# Side-chain replacements in a minibinder against an actinomycete esterase

The starting design was a 63-residue minibinder that lay against an esterase from Actinomycetes, making most of its contacts through its first helix.

Target sequence: MTNASQYAPVELIATEIDEDAVVRSDPDRMRSAPIVLLLHGLGSDEDDLAGLVPFLPTDFTYASLRGIYRYVQGYAWFEMPMDPARPEALQASAAAVESWSAAQDAPVVGAIGFSQGGALALQLLRRDPHAVDFVVNLSGFPFPAPMLGDSALAEVSPPVLWGHGGMDPHFADGREEAVRDFLSTHTRLEEERRPQLGHAVDEVELRALASFLQRRAADTRG

Starting design: GEAERRRILRLFAAFLEGRIARLEVEASVMAADGSPQGNPYAASARTDIRHTKVNLSSTRRQL

Structure prediction before any mutation:
Amino acid sequence: MTNASQYAPVELIATEIDEDAVVRSDPDRMRSAPIVLLLHGLGSDEDDLAGLVPFLPTDFTYASLRGIYRYVQGYAWFEMPMDPARPEALQASAAAVESWSAAQDAPVVGAIGFSQGGALALQLLRRDPHAVDFVVNLSGFPFPAPMLGDSALAEVSPPVLWGHGGMDPHFADGREEAVRDFLSTHTRLEEERRPQLGHAVDEVELRALASFLQRRAADTRG
Amino acid sequence: GEAERRRILRLFAAFLEGRIARLEVEASVMAADGSPQGNPYAASARTDIRHTKVNLSSTRRQL
């Protein structure tokens, strides 16, 4: 680790998604309508991305999940900075999300993740390219190690929207190009690059997200 | 229409307010854990707060 004092440690607090913490856009419809996951960033929680739901198509229902690690006063999916040799926390989080998804009456068809939540959404596809039909990766990045499922992912090439800021330090020093290379070779990539944006979401990105989801909803009805 | 546009803008402003609050906690944690001047994540979080506040002001002006 380049500087351990830059981040607090994480503490595993559960092996499964906390069902009582799930925020659902429409619990009654969620038993039959397709589900899109919302996966927060480091130190955040299930309420953060739930704030996006009013902007999103109602063709889907949305389930915002809480990370299985504690980080300071919030939650996490895995520790930061990422160590390529230590994918275990990310893999445990992906397994928890997969188990939760398998228990739902309706299909989980997509995932929207911010920052490390975007890495988790991509990891679902890297573990199984059919785990969801599409991913929205907001300011996120693939875990920086090869995964056994990457060749299969490249063959399936599911649709992925990547929204990110040109001033985001997570994409400095060649990292933006590395993330673009991974996504373009493994997914049907749509990129919304916001030159003046840092590690955040702006209104143009939100409109791109809503449009992407509307196109996915049309595909699933078709 | 215009009423739906204003509703969307109010909801986006509320989302941005929540995001600012989260970023302020994140920036505080990162500053406490290292040198703020040399910590790119603390500096980025502070820049993101400023940018998000500009977005919030712009959103409110459209109301």
């Amino acid at each position: 680790m380049t500087n351990a004092s830059q981040y607090a440690p994480v503490e595993l607090i559960a092996t499964e998604i906390d069902e009582d913490a799930v925020v659902r856009s429409d619990p009654d419809r969620m038993r039959s309508a397709p589900i899109v996951l919302l996966l927060h960033g480091l130190g955040s929680d299930e309420d953060d991305l739930a704030g996006l739901v009013p902007f999103l198509p109602t063709d889907f229902t949305y389930a915002s999940l809480r990370g299985i690690y504690r980080y300071v006063q919030g939650y996490a999916w895995f520790e930061m900075p990422m160590d390529p040799a230590r994918p275990e926390a990310l893999q445990a989080s992906a397994a928890a999300v997969e188990s939760w998804s398998a228990a739902q009456d309706a299909p989980v068809v997509g995932a929207i993740g911010f920052s490390q939540g975007g890495a988790l959404a991509l990891q679902l596809l890297r573990r199984d390219p059919h785990a969801v039909d599409f991913v929205v990766n907001l300011s996120g990045f693939p875990f920086p190690a090869p995964m056994l499922g990457d060749s299969a992912l490249a063959e399936v090439s599911p649709p992925v929207l990547w929204g990110h800021g040109g001033m985001d330090p997570h994409f400095a020093d060649g990292r933006e190009e590395a993330v673009r290379d991974f996504l373009s070779t493994h997914t049907r990539l749509e990129e919304e690059r916001r030159p003046q944006l840092g590690h955040a979401v702006d209104e143009v990105e939100l409109r791109a997200l809503a449009s992407f989801l509307q196109r996915r909803a049309a595909d699933t009805r078709g | 229409g215009e009423a739906e546009r204003r509703r969307i803008l109010r909801l986006f402003a509320a989302f941005l307010e929540g995001r600012i609050a989260r970023l302020e906690v994140e920036a505080s944690v990162m500053a406490a854990d290292g040198s703020p001047q040399g910590n790119p994540y603390a500096a980025s979080a502070r820049t993101d707060i400023r940018h998000t506040k500009v977005n919030l002001s712009s959103t409110r002006r459209q109301l």

On helix 1 of the binder, I8, L11 and F12 gathered around target F55, with F12 also reaching target D202, E203 and L206. Binder F15 rested on target G51 and L52, while binder R19 formed a salt bridge with target D48 and lay against target F114. From helix 2, binder Y41 met target Y7. All structures and binding effects described here were predicted, and none were measured.

Each design was compared with the baseline, meaning the best design up to that point, and a replacement was carried forward only if it improved on that baseline.

## Target D48 and the N-terminal loop

The modeled complex suggested that R19L loosened binding relative to the starting design. Leucine has no charge with which to continue the arginine's salt bridge to target D48, a likely reason for the decline. The variant could not be placed reliably on the target, so its own contacts were unknown.

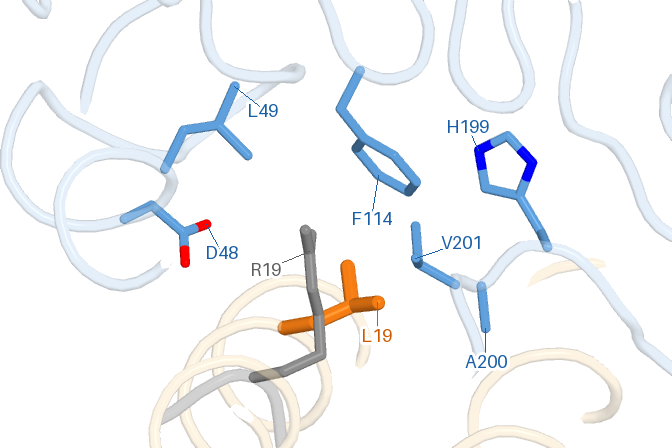
R19L near target D48, F114 and H199, with the old side chain in gray, the new one in orange and target residues in blue. Throughout, dashed lines are the polar contacts of just the one model drawn; the discussion ignores those that don't recur across predictions.

Under Y41I, the predicted affinity moved upward. The tyrosine had touched only target Y7, whereas isoleucine lay along Q6, Y7 and A8 of the target's N-terminal loop, suggesting that the compact, branched side chain fitted this stretch better. Elsewhere, binder R19 gained packing against target D48, and binder V25 against target Q73. This design became the baseline.

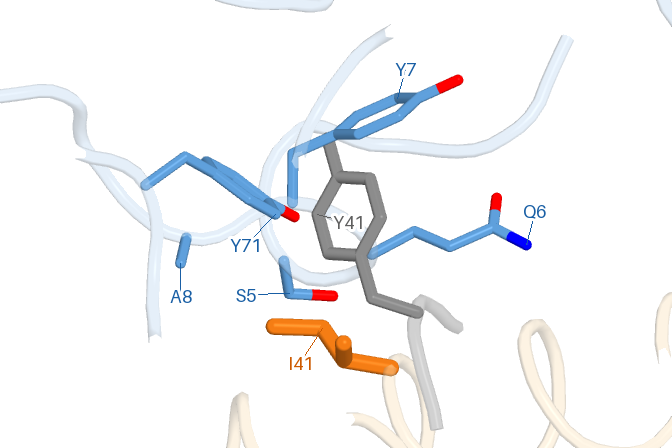
Y41I beside target Q6, Y7 and A8, with the old binder laid onto the new pose.

## The target loops around V201 and S44

With N55P, in binder helix 2, computed binding was far worse. The asparagine had donated a hydrogen bond to the backbone of target V201, which proline cannot do. With no dependable model of the new complex, however, the cause remained uncertain, and the baseline kept N55.

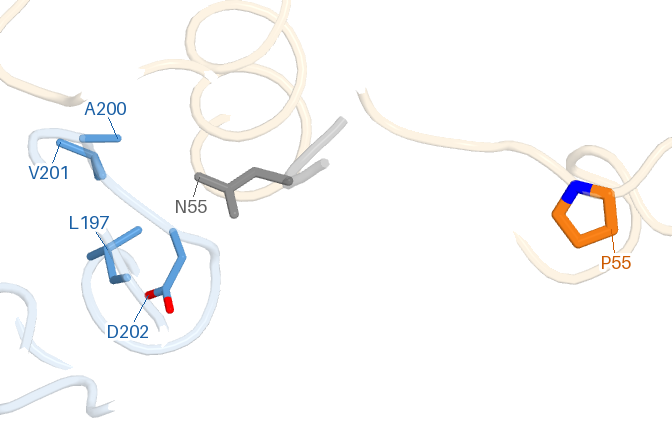
N55P laid onto the earlier design's pose, near target L197, A200, V201 and D202.

Carrying R22I, the binder was predicted to form a far weaker interaction than the baseline did. R22, in helix 1, had only grazed target S44 and D45, and the variant's position on the target was unresolved. Such light contacts did not explain so large a loss, although a long, positive side chain may have suited the acidic surroundings.

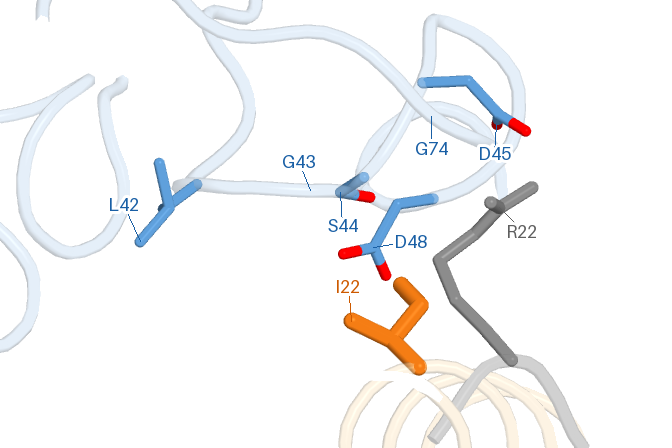
R22I near target S44, D45 and D48.

## The hydrophobic patch and the outlying loops

Modeling suggested that I8M tightened binding greatly. Both the old and the new side chain at this helix 1 position leaned on target F55, so the contacts alone did not account for the gain. Methionine is unbranched and flexible, and it may have settled more closely against the aromatic ring. The baseline became I8M+Y41I.

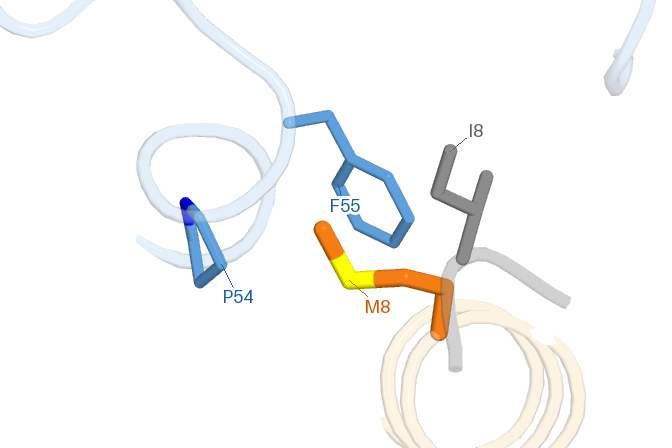
I8M beside target P54 and F55.

Under I41L, the expected affinity fell sharply. Leucine kept the helix 2 contacts with target Q6 and Y7 but not A8, and binder R19 lost its packing against target D48. Leucine and isoleucine differ only in where they branch, so shape appeared to matter more here than hydrophobicity alone. I41 was retained.

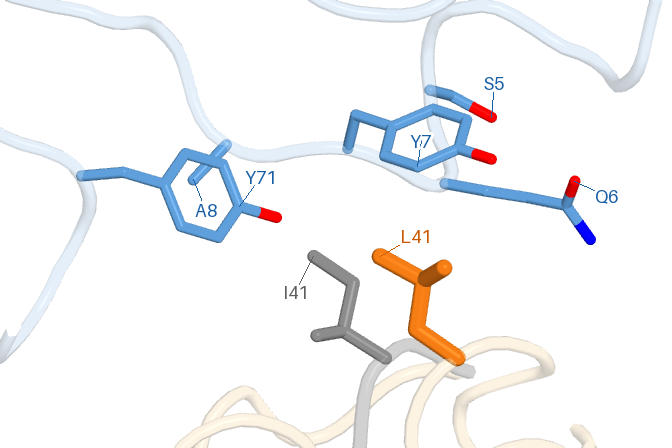
I41L beside target Q6, Y7 and A8.

With F15W, predicted binding was essentially unaffected. In the baseline, this helix 1 phenylalanine covered target D48, G51 and L52. Tryptophan kept G51 and L52, reached target V201 and donated a hydrogen bond to the backbone of D48. Binder N55 also gained a hydrogen bond to the V201 backbone, but packing was lost between binder L11 and target P54 and between binder R19 and target D48. The gains and losses may have canceled, and F15 stayed.

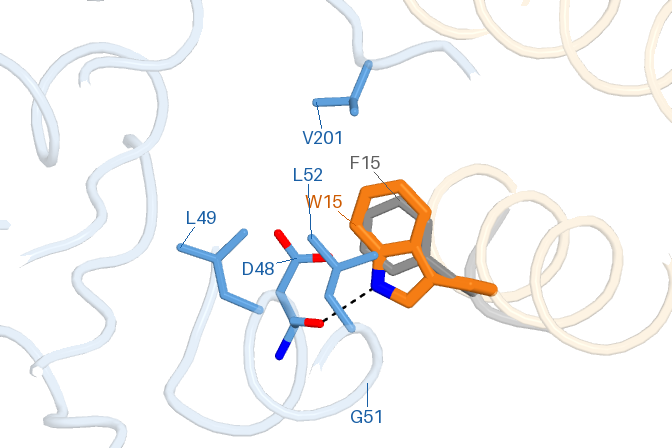
F15W among target D48, G51, L52 and V201.

Carrying E26W, the binder formed a much weaker modeled interaction than the baseline. The helix 1 glutamate had only brushed target Y71. Tryptophan rested against that residue, and binder R22 gained a salt bridge to target D45. However, binder F15, V25 and V29 lost their contacts with target D48, Q73 and V72, respectively. The bulky ring probably made its own contact at the expense of the fit along the helix, and it was not kept.

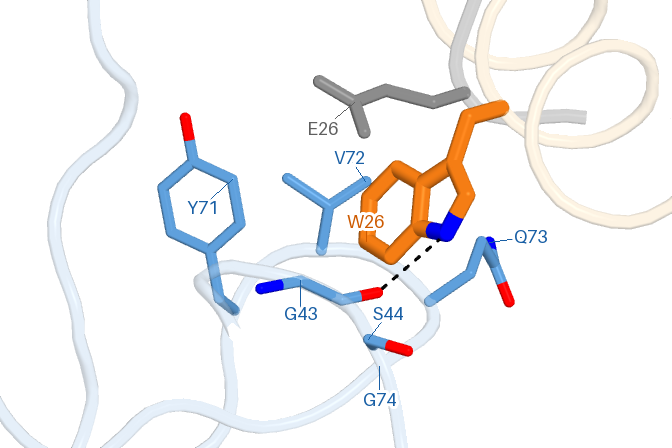
E26W near target Y71, V72 and Q73.

## The surfaces around target D48, Y7 and V201

The modeled complex indicated that R19I loosened binding greatly. Isoleucine made only glancing contact with target D48, giving up both the salt bridge and the contact with target F114, and binder F15 also lost its contact with D48. As with leucine, a hydrophobic side chain seemed unable to substitute for the reach and charge of arginine.

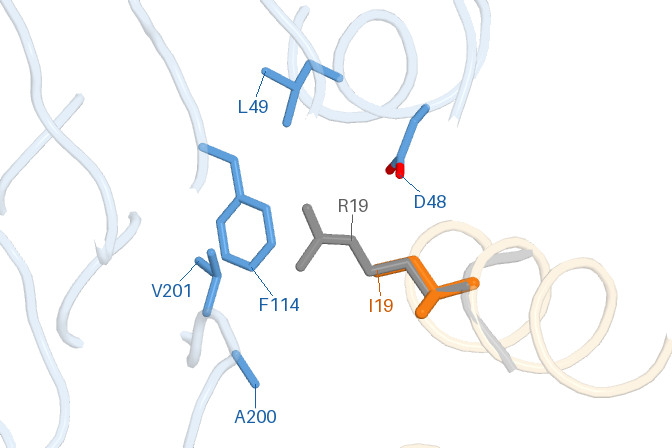
R19I near target D48, L49 and F114.

Under I41Q, the computed affinity moved downward. Glutamine met target Q6 and Y7 but missed A8. Binder P40 gained a contact with target Q6, while binder F15 lost its contact with target D48. Of the residues tried at position 41, only isoleucine reached A8, which may explain its advantage.

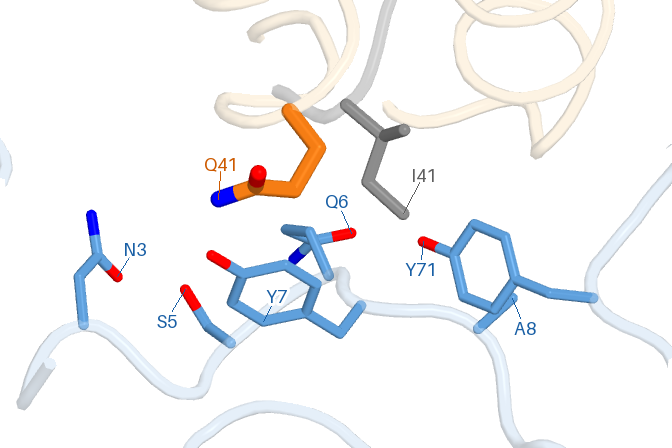
I41Q beside target Q6, Y7 and A8.

With N55D, binding was predicted to be far worse. In this baseline, N55 only skimmed target L197, A200, V201 and D202. Aspartate would have brought a negative charge near D202, but repulsion remained a conjecture because the variant gave no trustworthy binding geometry.

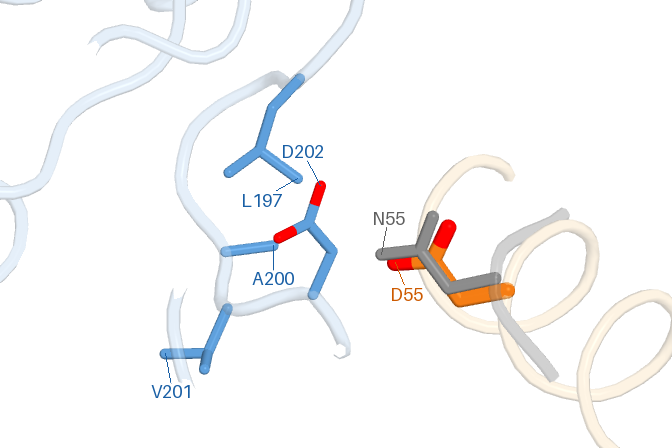
N55D laid onto the earlier design's pose, near target L197, A200, V201 and D202.

Carrying F15V, the binder was expected to hold the target far more weakly than the baseline did. Valine still touched target G51 and L52 but no longer reached D48, and binder R19 lost both its packing and its salt bridge with D48. Other contacts appeared without making up the deficit: binder L9 met target E203, and binder R19 and N55 formed hydrogen bonds to the backbones of target H199 and V201, respectively. Since tryptophan had been tolerated, a large aromatic ring at position 15 may have supported the neighboring salt bridge.

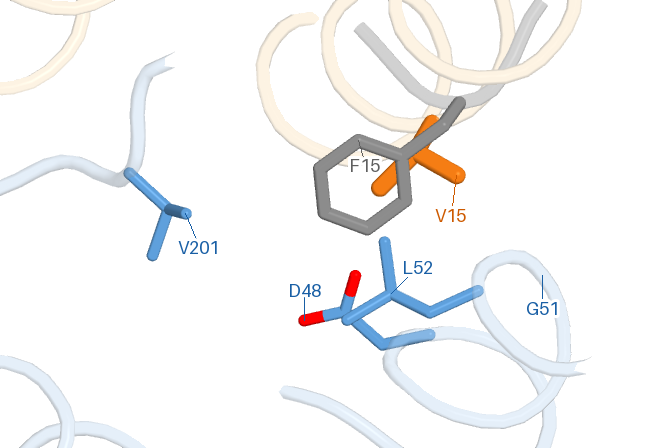
F15V among target D48, G51, L52 and V201.

Modeling suggested that R22Q loosened binding greatly. The baseline arginine lay against target S44, and no reliable placement emerged for the glutamine variant. Both a polar and a hydrophobic neutral residue had now fared poorly here, which pointed to a need for arginine's charge or length near target D45 and D48.

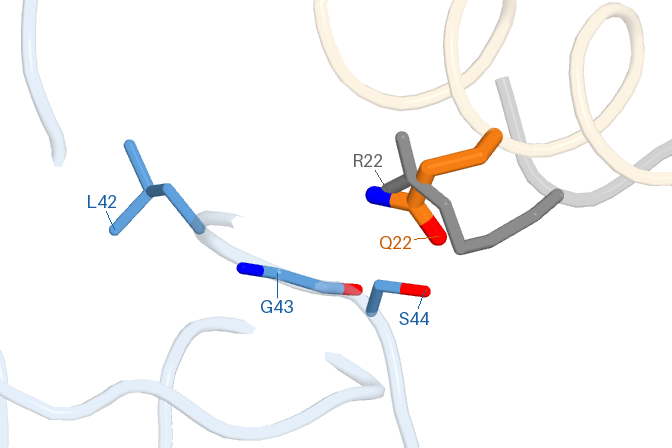
R22Q near target L42, G43 and S44.

Under R19E, the predicted affinity dropped steeply. Glutamate put a negative charge close to target D48, where arginine had formed a salt bridge. The contact with target F114 disappeared, as did that between binder F15 and D48. Repulsion probably compounded the loss of positive charge common to every replacement at position 19. The baseline remained I8M+Y41I.

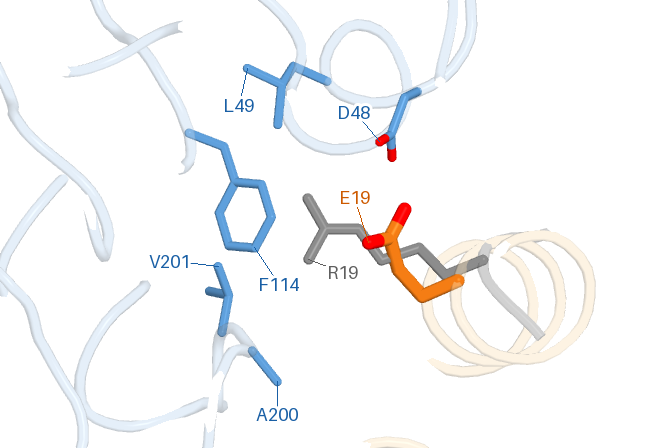
R19E near target D48, L49 and F114.

With N55P, now made on the I8M+Y41I baseline, computed binding was far better. Where asparagine had made only marginal contact, proline nestled against target L197, V201 and D202. One helical turn away, binder H51 gained contacts with target P169 and G198 and a hydrogen bond to the backbone of target H199. Proline often distorts a helix, and here it may have seated helix 2 more closely against the target loop.

The same replacement had fared far worse in a binder that differed only in having isoleucine at position 8. Its predicted effect therefore depended on the background, although the contacts did not reveal why. This time N55P was carried forward.

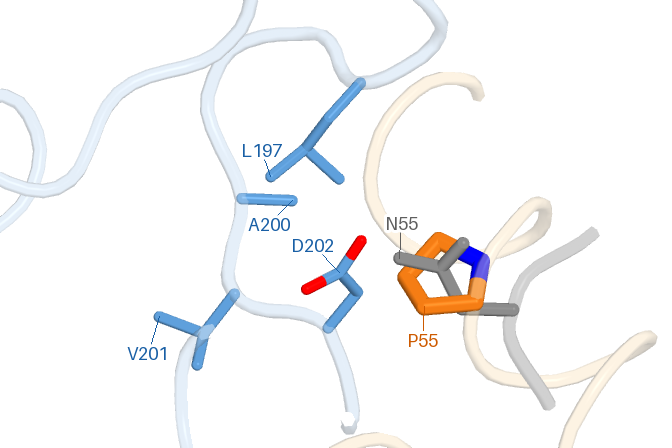
N55P beside target L197, A200, V201 and D202.

## The interface as a whole

The best design was I8M+Y41I+N55P. It was predicted to bind far better than the starting design, and its interface was modeled with confidence.

Final design: GEAERRRMLRLFAAFLEGRIARLEVEASVMAADGSPQGNPIAASARTDIRHTKVPLSSTRRQL

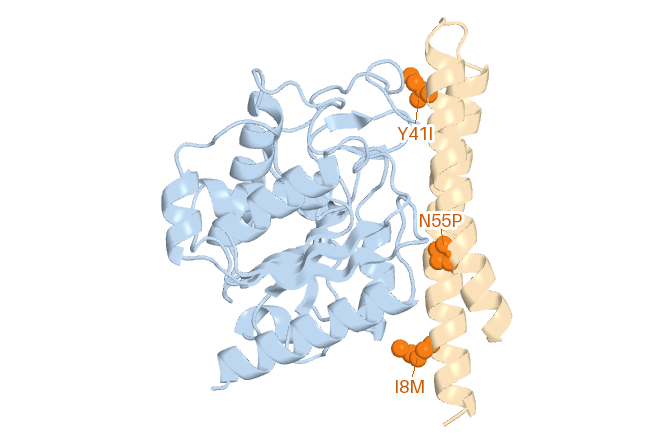
The whole final complex, with the target in pale blue, the binder in pale orange and the side chains of I8M+Y41I+N55P as orange spheres.

On binder helix 1, the predictions favored a hydrophobic group around target F55, made up of methionine at position 8 together with L11 and F12. They also favored a large aromatic side chain at position 15, over target G51 and L52, and arginines at positions 19 and 22. In the final model, both arginines formed salt bridges with target D48, and R22 also paired with target D45. Farther along, binder V25, E26, V29 and M30 lined the target loop at V72 and Q73.

On helix 2, the predictions favored isoleucine at position 41, spanning target Q6 to A8. Proline at position 55, against target L197, V201 and D202, was favored only when M8 was present.

By the same predictions, the replacements to avoid in the binder were neutral or acidic residues at 19, neutral residues at 22, a small side chain at 15, a bulky tryptophan at 26, aspartate at 55, and side chains at 41 that missed target A8.